# Reading a DUF4241 surface, one variant at a time

An aspartate sits in a loop of our target, a negative charge with a histidine and some hydrophobic side chains nearby. The target is a DUF4241 domain-containing protein from Shimazuella, possibly just one domain of it, and its partner is a 76-residue minibinder.

Target: MSRFSLQTDKNVDIMEKEWQKLGTILLPTGRIVACDPYIYPLGEEYEPFVQVVPQGRYPVYLNRITSEGKDNGQVAHAMLRFGDGRVARWELATTKGQDIRALKEDQIYGYAVDAGVGCFMDLETAKLLRFRRDEVEDDGDWMKLVYKDDRTWGEKMLNQVGYNVFCFQTGNGHGVYPTYWGYDEDDKPVCLITEFIKS

Starting binder: MRKRFIIVIMRDPRLGRFFSVAEIDEDDSEDELVAKVRAVVLEEIERYDAERLSVILVYRKGGKYKRISATFTRPR

Here is the predicted structure of the unmutated complex.
């Protein structure tokens, strides 16, 4: 249903959902990694998405299953926003070597989550985490970040330049979760959304 | 018994890299764990019509993540 369409719960455009702005992510290369942050610094082979956005800072958002205005609702989607345009089409995000044309209708590419934490970061930020893994391994604070004060998300700042990671709970926890590019009518990327709960 | 999950990272020459999660019991023996992971991988070979999967298992043990590599080939 599918790999070319980000579906929402009946008749609701996902861009019309209530989005909470978390902050801004620095993308020094514009090459984006979405992954379980516990895995990437340990030498696992997570690659950035093939599509590249301009270098810069971009707002990060979440939406939730309706929670009566509290910040602690189940996280349904996480978004990076690159432009103000309307989304005209969706496309399943892929890394090098993946071919969405080879997937059957009910198949996806995505990333796996063990402890219920997912994230966005730039490729250079991911390399910095991997470089520092012995120093940050005991930091195991990804889980604490997303459970602190019922926030369901967190930000880790890695250096004074502003390299940062946004992490969030992944809906029902463990699983494999797809990420989608939203393009405007001129085929420019305007957002990137990871779906944790089909809502 | 407490349920636990292991990340299965798979790579096929044609399809590229994809992921699955294998469910195990916290008390599973090594043989039971291997059998459950093998079943997941063979199911993925069939589902995706894959020829050969390079597989990395990622799991948490003693507060640290560990990995194990293996290769699975389509049964003849």
């Amino acid at each position: 249903m599918s790999r070319f369409s980000l579906q929402t719960d009946k008749n609701v455009d996902i861009m019309e959902k209530e989005w909470q702005k978390l902050g801004t992510i620095l993308l020094p290369t514009g090459r984006i990694v979405a992954c379980d942050p516990y895995i990437y610094p340990l030498g696992e082979e997570y690659e950035p998405f093939v599509q590249v956005v301009p270098q810069g800072r971009y707002p990060v958002y979440l939406n939730r299953i309706t929670s009566e205005g509290k910040d602690n609702g189940q996280v349904a989607h996480a978004m990076l926003r690159f432009g103000d345009g309307r989304v005209a089409r969706w496309e399943l995000a892929t890394t090098k070597g993946q071919d969405i044309r080879a997937l059957k209708e009910d198949q996806i590419y995505g990333y796996a989550v063990d402890a219920g934490v997912g994230c966005f970061m730039d490729l250079e930020t991911a390399k910095l985490l991997r470089f520092r893994r012995d120093e940050v391994e005991d930091d195991g604070d990804w889980m604490k970040l997303v459970y602190k004060d019922d926030r369901t998300w967190g930000e880790k700042m890695l250096n004074q330049v502003g390299y940062n990671v946004f992490c969030f709970q992944t809906g029902n926890g463990h699983g494999v979760y797809p990420t989608y590019w939203g393009y405007d009518e001129d085929d420019k990327p305007v957002c990137l959304i990871t779906e944790f709960i089909k809502s | 018994m407490r349920k636990r999950f292991i990340i299965v990272i798979m790579r096929d020459p044609r399809l590229g890299r994809f992921f699955s999660v294998a469910e195990i019991d916290e008390d599973d023996s090594e043989d039971e764990l291997v059998a459950k992971v093998r079943a997941v991988v063979l199911e993925e070979i069939e589902r995706y019509d894959a020829e050969r999967l390079s597989v990395i298992l990622v799991y948490r043990k003693g507060g640290k993540y560990k990995r194990i590599s293996a290769t699975f080939t389509r049964p003849r």

That aspartate is D114. Every structure and binding outcome here is computed, with nothing measured at the bench. A script picks the mutations, always in the binder, and each variant is compared with the baseline, the best design so far.

## R14→N + R60→L

Problem: Loop residue R14 grazes target G97 and A102, while R60, on strand 3, brushes Y38. Does replacing both reduce predicted affinity?

Solution: Yes, it seems to fall sharply, and no reliable pose emerges. Such light contacts don't explain the drop, though losing positive charge against an acidic surface may matter.

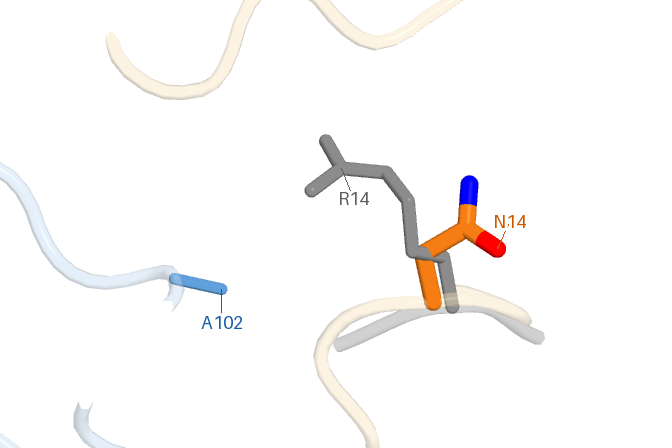
R14→N near target A102, with the old side chain gray, the new one orange and the target blue. The close-ups each come from a single predicted structure, whose polar contacts are dashed; the discussion ignores those that don't recur across predictions.

## I7→R + S20→V

Problem: I7, on strand 1, packs against target I39, A112 and D114; S20, on strand 2, skims A112 and V176. Is predicted binding improved?

Solution: No, it declines steeply, with no dependable docking. A long, charged arginine may fit poorly beside I39, but the valine could share the blame.

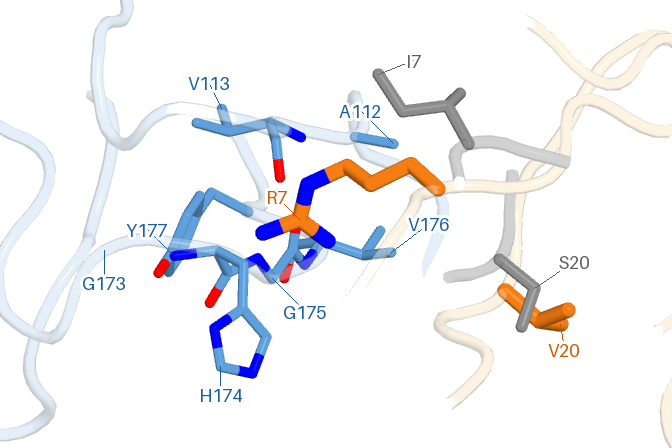
I7→R + S20→V, overlaid on the earlier pose, near target A112, V113 and V176.

## L15→E + R60→N + Y65→N

Problem: L15, on strand 2, rests on target A102 and has a backbone hydrogen bond to Y109. R60 brushes Y38. Y65, on strand 4, lies against Y38, I39, L42 and D114, hydrogen-bonding to the last. Would this variant be expected to bind better or worse?

Solution: Much worse, and its placement is uncertain. Trading leucine and tyrosine for polar residues plausibly removes useful packing.

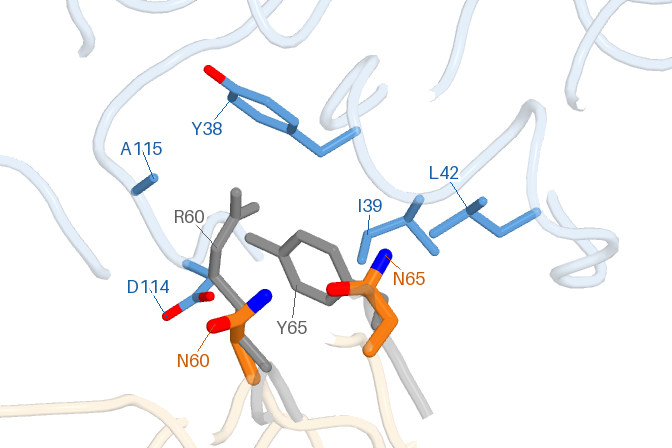
Y65→N and R60→N, overlaid on the earlier pose, near target Y38, L42 and D114.

## V58→L

Problem: V58, on strand 3, packs against target I39. Does leucine strengthen predicted binding?

Solution: No, it stays about the same. L58 also meets I39, suggesting room for either hydrophobic side chain. The starting design remains the baseline.

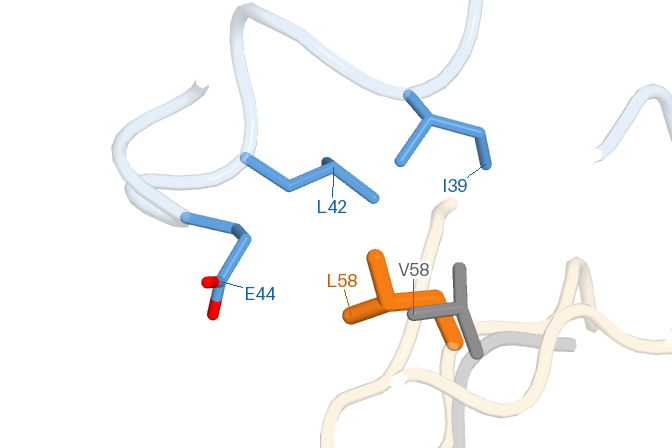
V58→L beside target I39, L42 and E44.

## R17→K + V21→F

Problem: On strand 2, R17 lies against target E45 and E47 and hydrogen-bonds with the E45 backbone and Q98. V21 touches G175. How would these mutations change the modelled interaction?

Solution: They would strengthen it, and both enter the baseline. K17 keeps the hydrogen bonds, while F21 spreads across A112, V113, H174, G175 and V176. Broader packing is a likely reason, although neither mutation is tested alone.

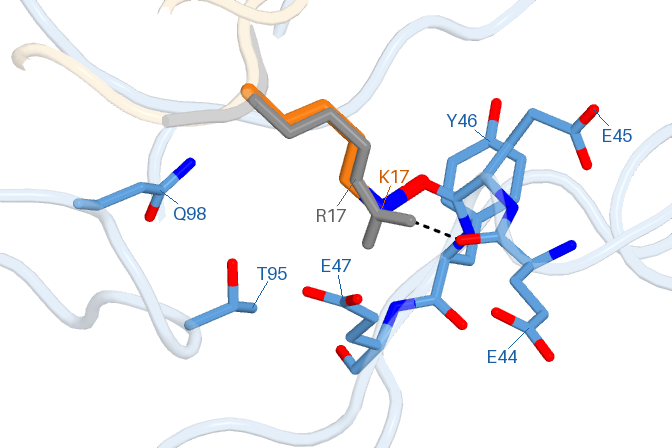
R17→K near target E44, E45, E47 and Q98.

## I7→V + L15→V + F19→A

Problem: I7 contacts target I39 and D114, L15 meets A102 and Y109, and F19, on strand 2, covers G110, Y111 and A112. Would you expect shrinking all three to loosen the hold?

Solution: No, the predicted hold tightens, and all three carry forward. V7 keeps its partners, V15 packs on Y109 and retains its backbone bond, and A19 only grazes the target. Binder I56 now reaches G43. Less bulk may let the sheet settle, but the contacts offer no clear explanation.

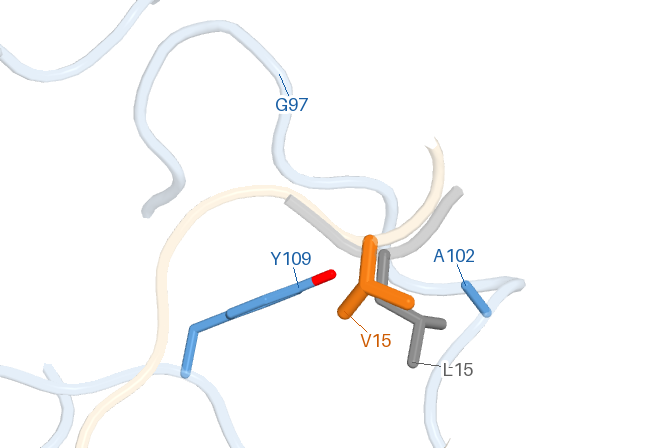
L15→V near target G97, A102 and Y109.

## F5→W + F21→Y + Y65→P

Problem: F5, on strand 1, leans on target H174, F21 covers the patch around G175, and Y65 contacts Y38 and bonds to D114. Do these replacements reduce predicted affinity?

Solution: Yes, it seems to collapse, leaving no trustworthy pose. Proline cannot reach D114 as tyrosine does and tends to disrupt strands, though the enlarged aromatics may also crowd the interface.

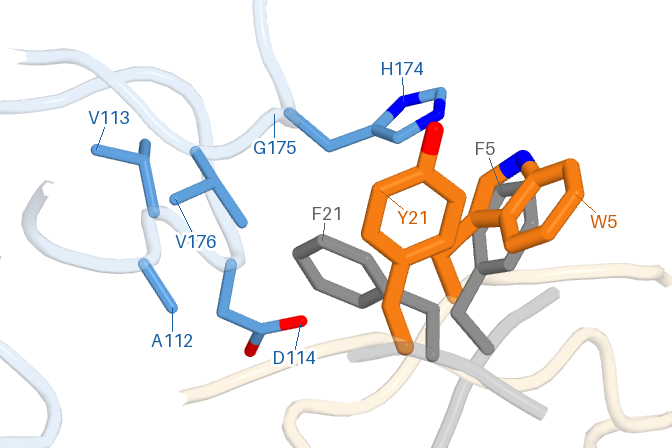
F21→Y and F5→W near target D114, H174, G175 and V176.

## R47→M + Y65→F

Problem: R47, on the helix, forms a salt bridge with target D106, and Y65 packs on Y38 while bonding to D114. Has this version improved predicted binding?

Solution: No, it has declined greatly, and the model cannot place the binder confidently. Methionine lacks the charge and phenylalanine the hydroxyl, so either lost link to an aspartate could be responsible.

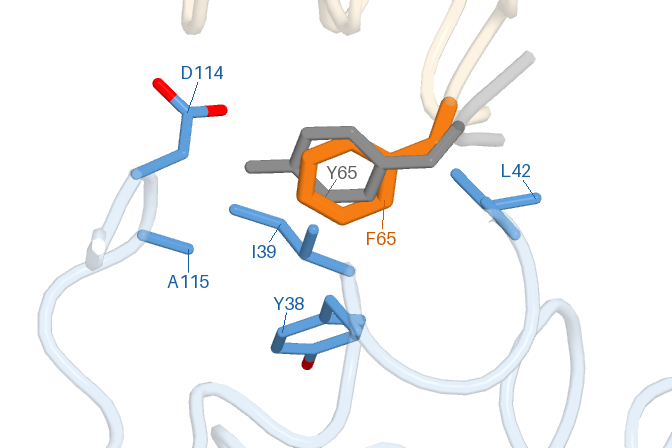
Y65→F near target Y38, I39, L42 and D114.

## F5→R

Problem: F5 packs against target H174. Would arginine be predicted to bind better or worse?

Solution: Better, and R5 joins the baseline. It still packs on H174, now hydrogen-bonds to it, and engages D114 through a salt bridge and a bond to its backbone. A long, positive side chain apparently serves both neighbors. Elsewhere, binder R60 and G63 engage target D138, and K64 meets E135.

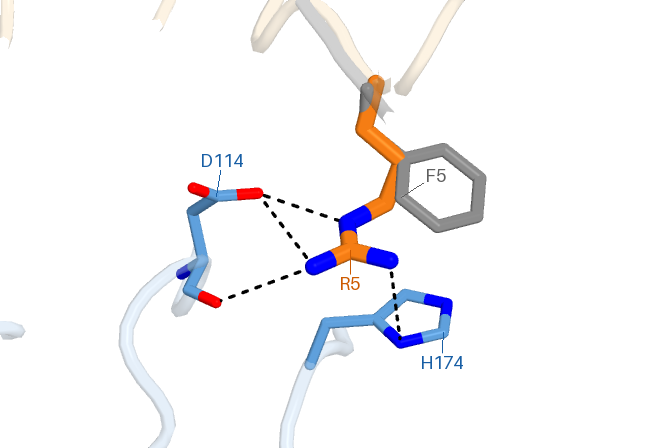
F5→R beside target D114 and H174.

## E44→V + V58→L + R67→M

Problem: Binder E44, on the helix, bonds to target Q107, and V58 packs on I39 and L42. R67, on strand 4, touches L42, bonds to the R133 and D134 backbones and salt-bridges D134. Does this trio strengthen predicted binding?

Solution: No, it gets far weaker. V44 and L58 make no lasting contact, and M67 just brushes L42. Since V58→L was neutral on an earlier baseline, the lost polar links are the likelier cause.

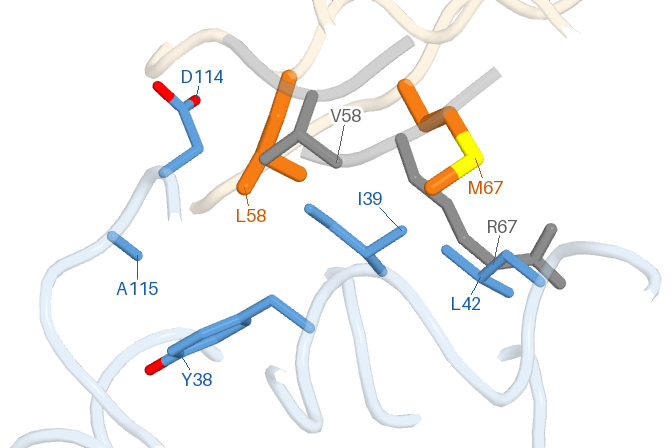
R67→M and V58→L near target I39, L42 and D114, with the old binder overlaid on the new pose.

## R60→E

Problem: R60 now packs against target D138 and forms a salt bridge with it. How would glutamate change the modelled interaction?

Solution: It would weaken it greatly. E60 finds no stable partner, and binder R47, Y48 and I56 lose packing too. Reversing the charge probably turns attraction to D138 into repulsion.

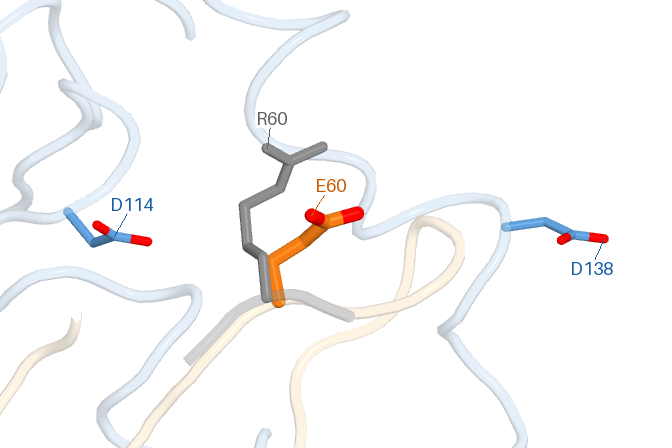
R60→E near target D114 and D138.

## R47→S + Y48→K

Problem: On the helix, R47 salt-bridges target D106, touches Q107 and bonds through its backbone to K104. Y48 packs on K104 and Q107, bonding to the latter. Would you expect these swaps to loosen the hold?

Solution: Yes, the predicted hold loosens a lot. S47 keeps the backbone bond and bonds to Q107, but the salt bridge is gone and K48 hardly reaches Q107. The helix seems to need the charge, the ring or both.

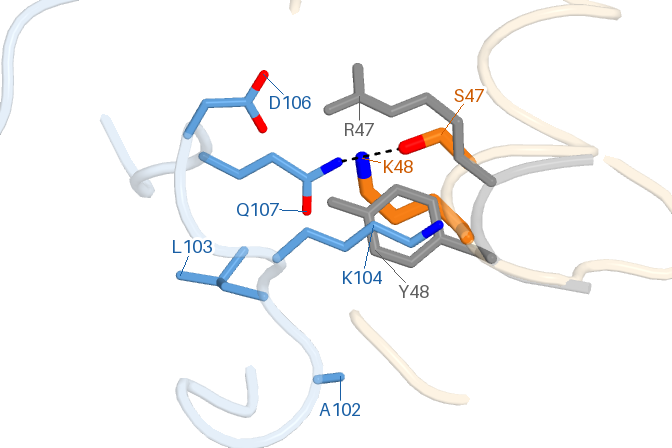
R47→S + Y48→K near target K104, D106 and Q107.

## Y65→T

Problem: Y65 packs against target Y38, L42, D114 and D138, bonds to D114 and pairs backbones with V136. Does threonine reduce predicted affinity?

Solution: Yes, it seems to drop drastically. T65 merely grazes R133, and binder R5 loses its bonds to D114 and H174. Threonine has a hydroxyl but lacks tyrosine's reach and ring, which apparently help seat the neighboring contacts too.

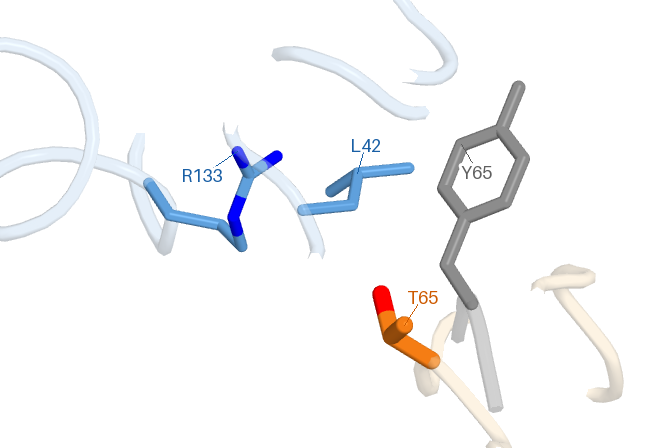
Y65→T near target L42 and R133, with the old binder overlaid on the new pose.

## R5→Y

Problem: R5 salt-bridges target D114 and hydrogen-bonds to its backbone and to H174. Does tyrosine improve predicted binding?

Solution: No, binding declines. Y5 only packs on H174, as phenylalanine did, suggesting that arginine's advantage lies in its charge and hydrogen bonds.

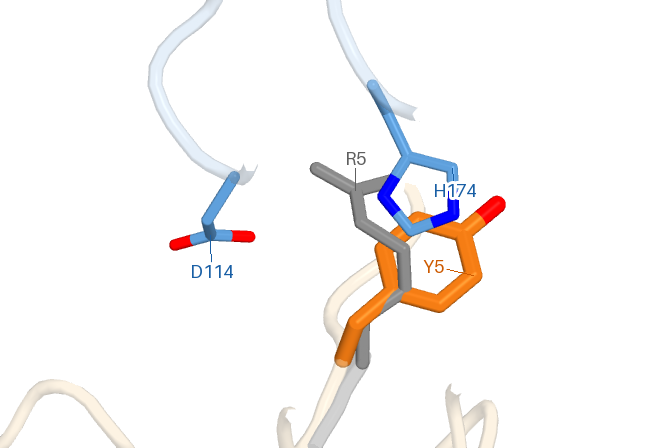
R5→Y beside target D114 and H174.

## R5→Q + Y65→I + K66→I

Problem: R5 and Y65 both bond to target D114, while K66, on strand 4, skims L42, D134 and E135. Would this variant be expected to bind better or worse?

Solution: Far worse. Q5 keeps only packing on H174, I65 only Y38, and I66 has no consistent contact. Losing both side-chain links to D114 is a plausible cause.

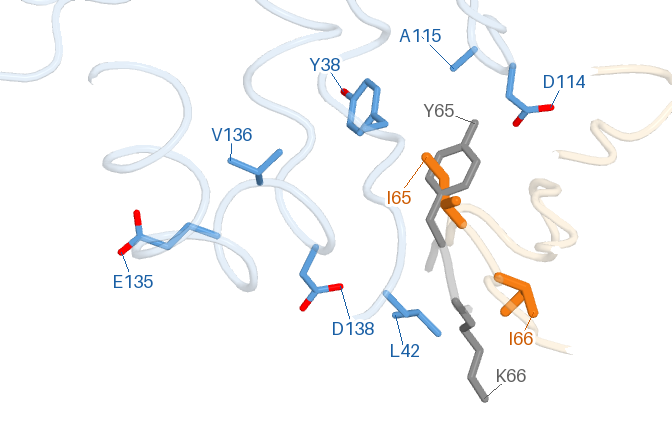
Y65→I and K66→I near target Y38, L42, D114 and E135.

## R5→M + F21→I

Problem: R5 bridges target D114 and H174, and F21 rests on G175 and V176. Does this pair strengthen predicted binding?

Solution: No, it becomes much weaker. M5 touches H174 without hydrogen bonds, and I21 reaches only G175. Methionine offers length without charge, and the smaller footprint at position 21 may add to the loss.

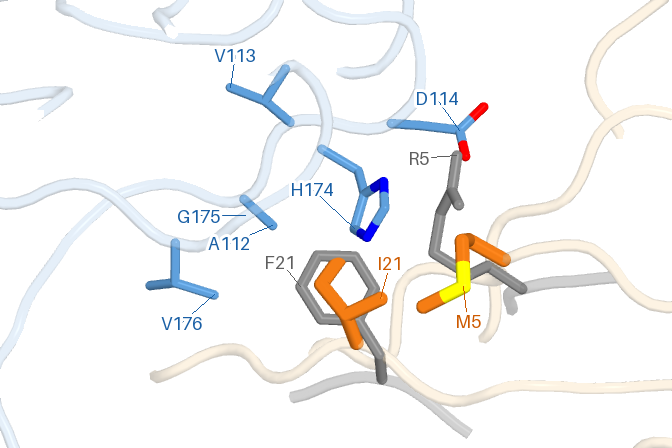
F21→I and R5→M near target D114, H174, G175 and V176.

## V15→T + Y48→E

Problem: V15 packs on target A102 and Y109, with a backbone bond to Y109, while Y48 lies against K104 and Q107. How would these mutations change the modelled interaction?

Solution: They would weaken it severely, with no convincing pose. Both make a packing side chain more polar, and E48 may also put negative charge near D106.

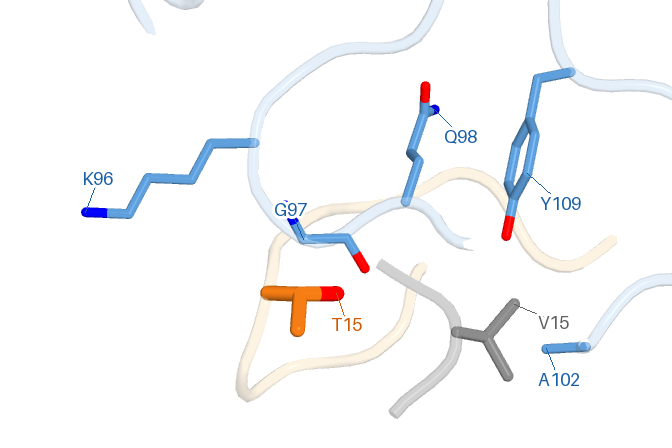
V15→T, overlaid on the earlier pose, near target G97, A102 and Y109.

## G63→R

Problem: Loop residue G63 pairs its backbone with that of target D138. Would you expect arginine to loosen the hold?

Solution: No, the predicted hold is essentially unchanged, so the baseline keeps glycine. R63 preserves the backbone bond but adds no salt bridge, which suggests the side chain contributes little.

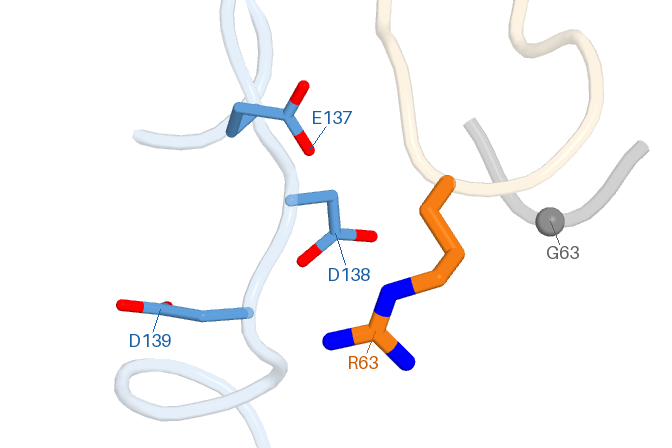
G63→R near target E137, D138 and D139.

## What this target wants

The best design carries F5→R + I7→V + L15→V + R17→K + F19→A + V21→F. It has a confidently modelled interface and is predicted to bind far better than the start.

Final binder: MRKRRIVVIMRDPRVGKFASFAEIDEDDSEDELVAKVRAVVLEEIERYDAERLSVILVYRKGGKYKRISATFTRPR

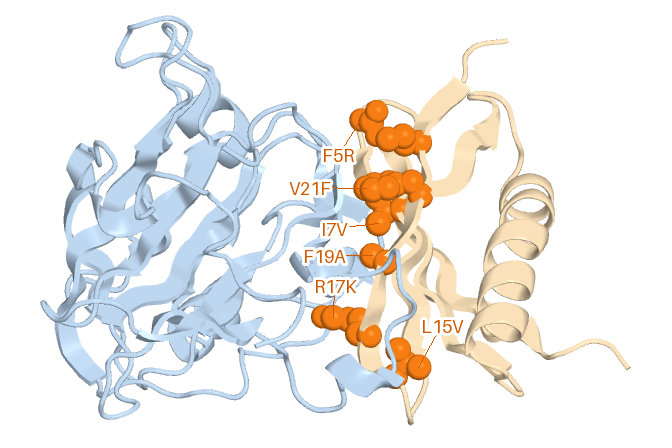
The final complex, target pale blue and binder pale orange, with side chains that differ from the start as orange spheres.

The predictions favor meeting target D114 with both an arginine at binder position 5, which also engages H174, and a tyrosine at 65, which packs on Y38 and L42. They also favor positive charge opposite the other acids, most clearly R60 at D138. With less direct evidence, binder R47 pairs with D106, R67 with D134, K17 with target E44 and E47, and K64 with E135 and E137.

Between those charges, the favored design places modest hydrophobic residues at 7, 15 and 58, alanine at 19, phenylalanine at 21 over G175 and V176, and tyrosine at 48 against K104 and Q107. Position 63 works through its backbone and accepts glycine or arginine.

The predictions argue against an acid at 60, an uncharged residue at 5 and replacing Y65. Variants that put charge at 7, 15 or 48 also fare badly, though always alongside other mutations.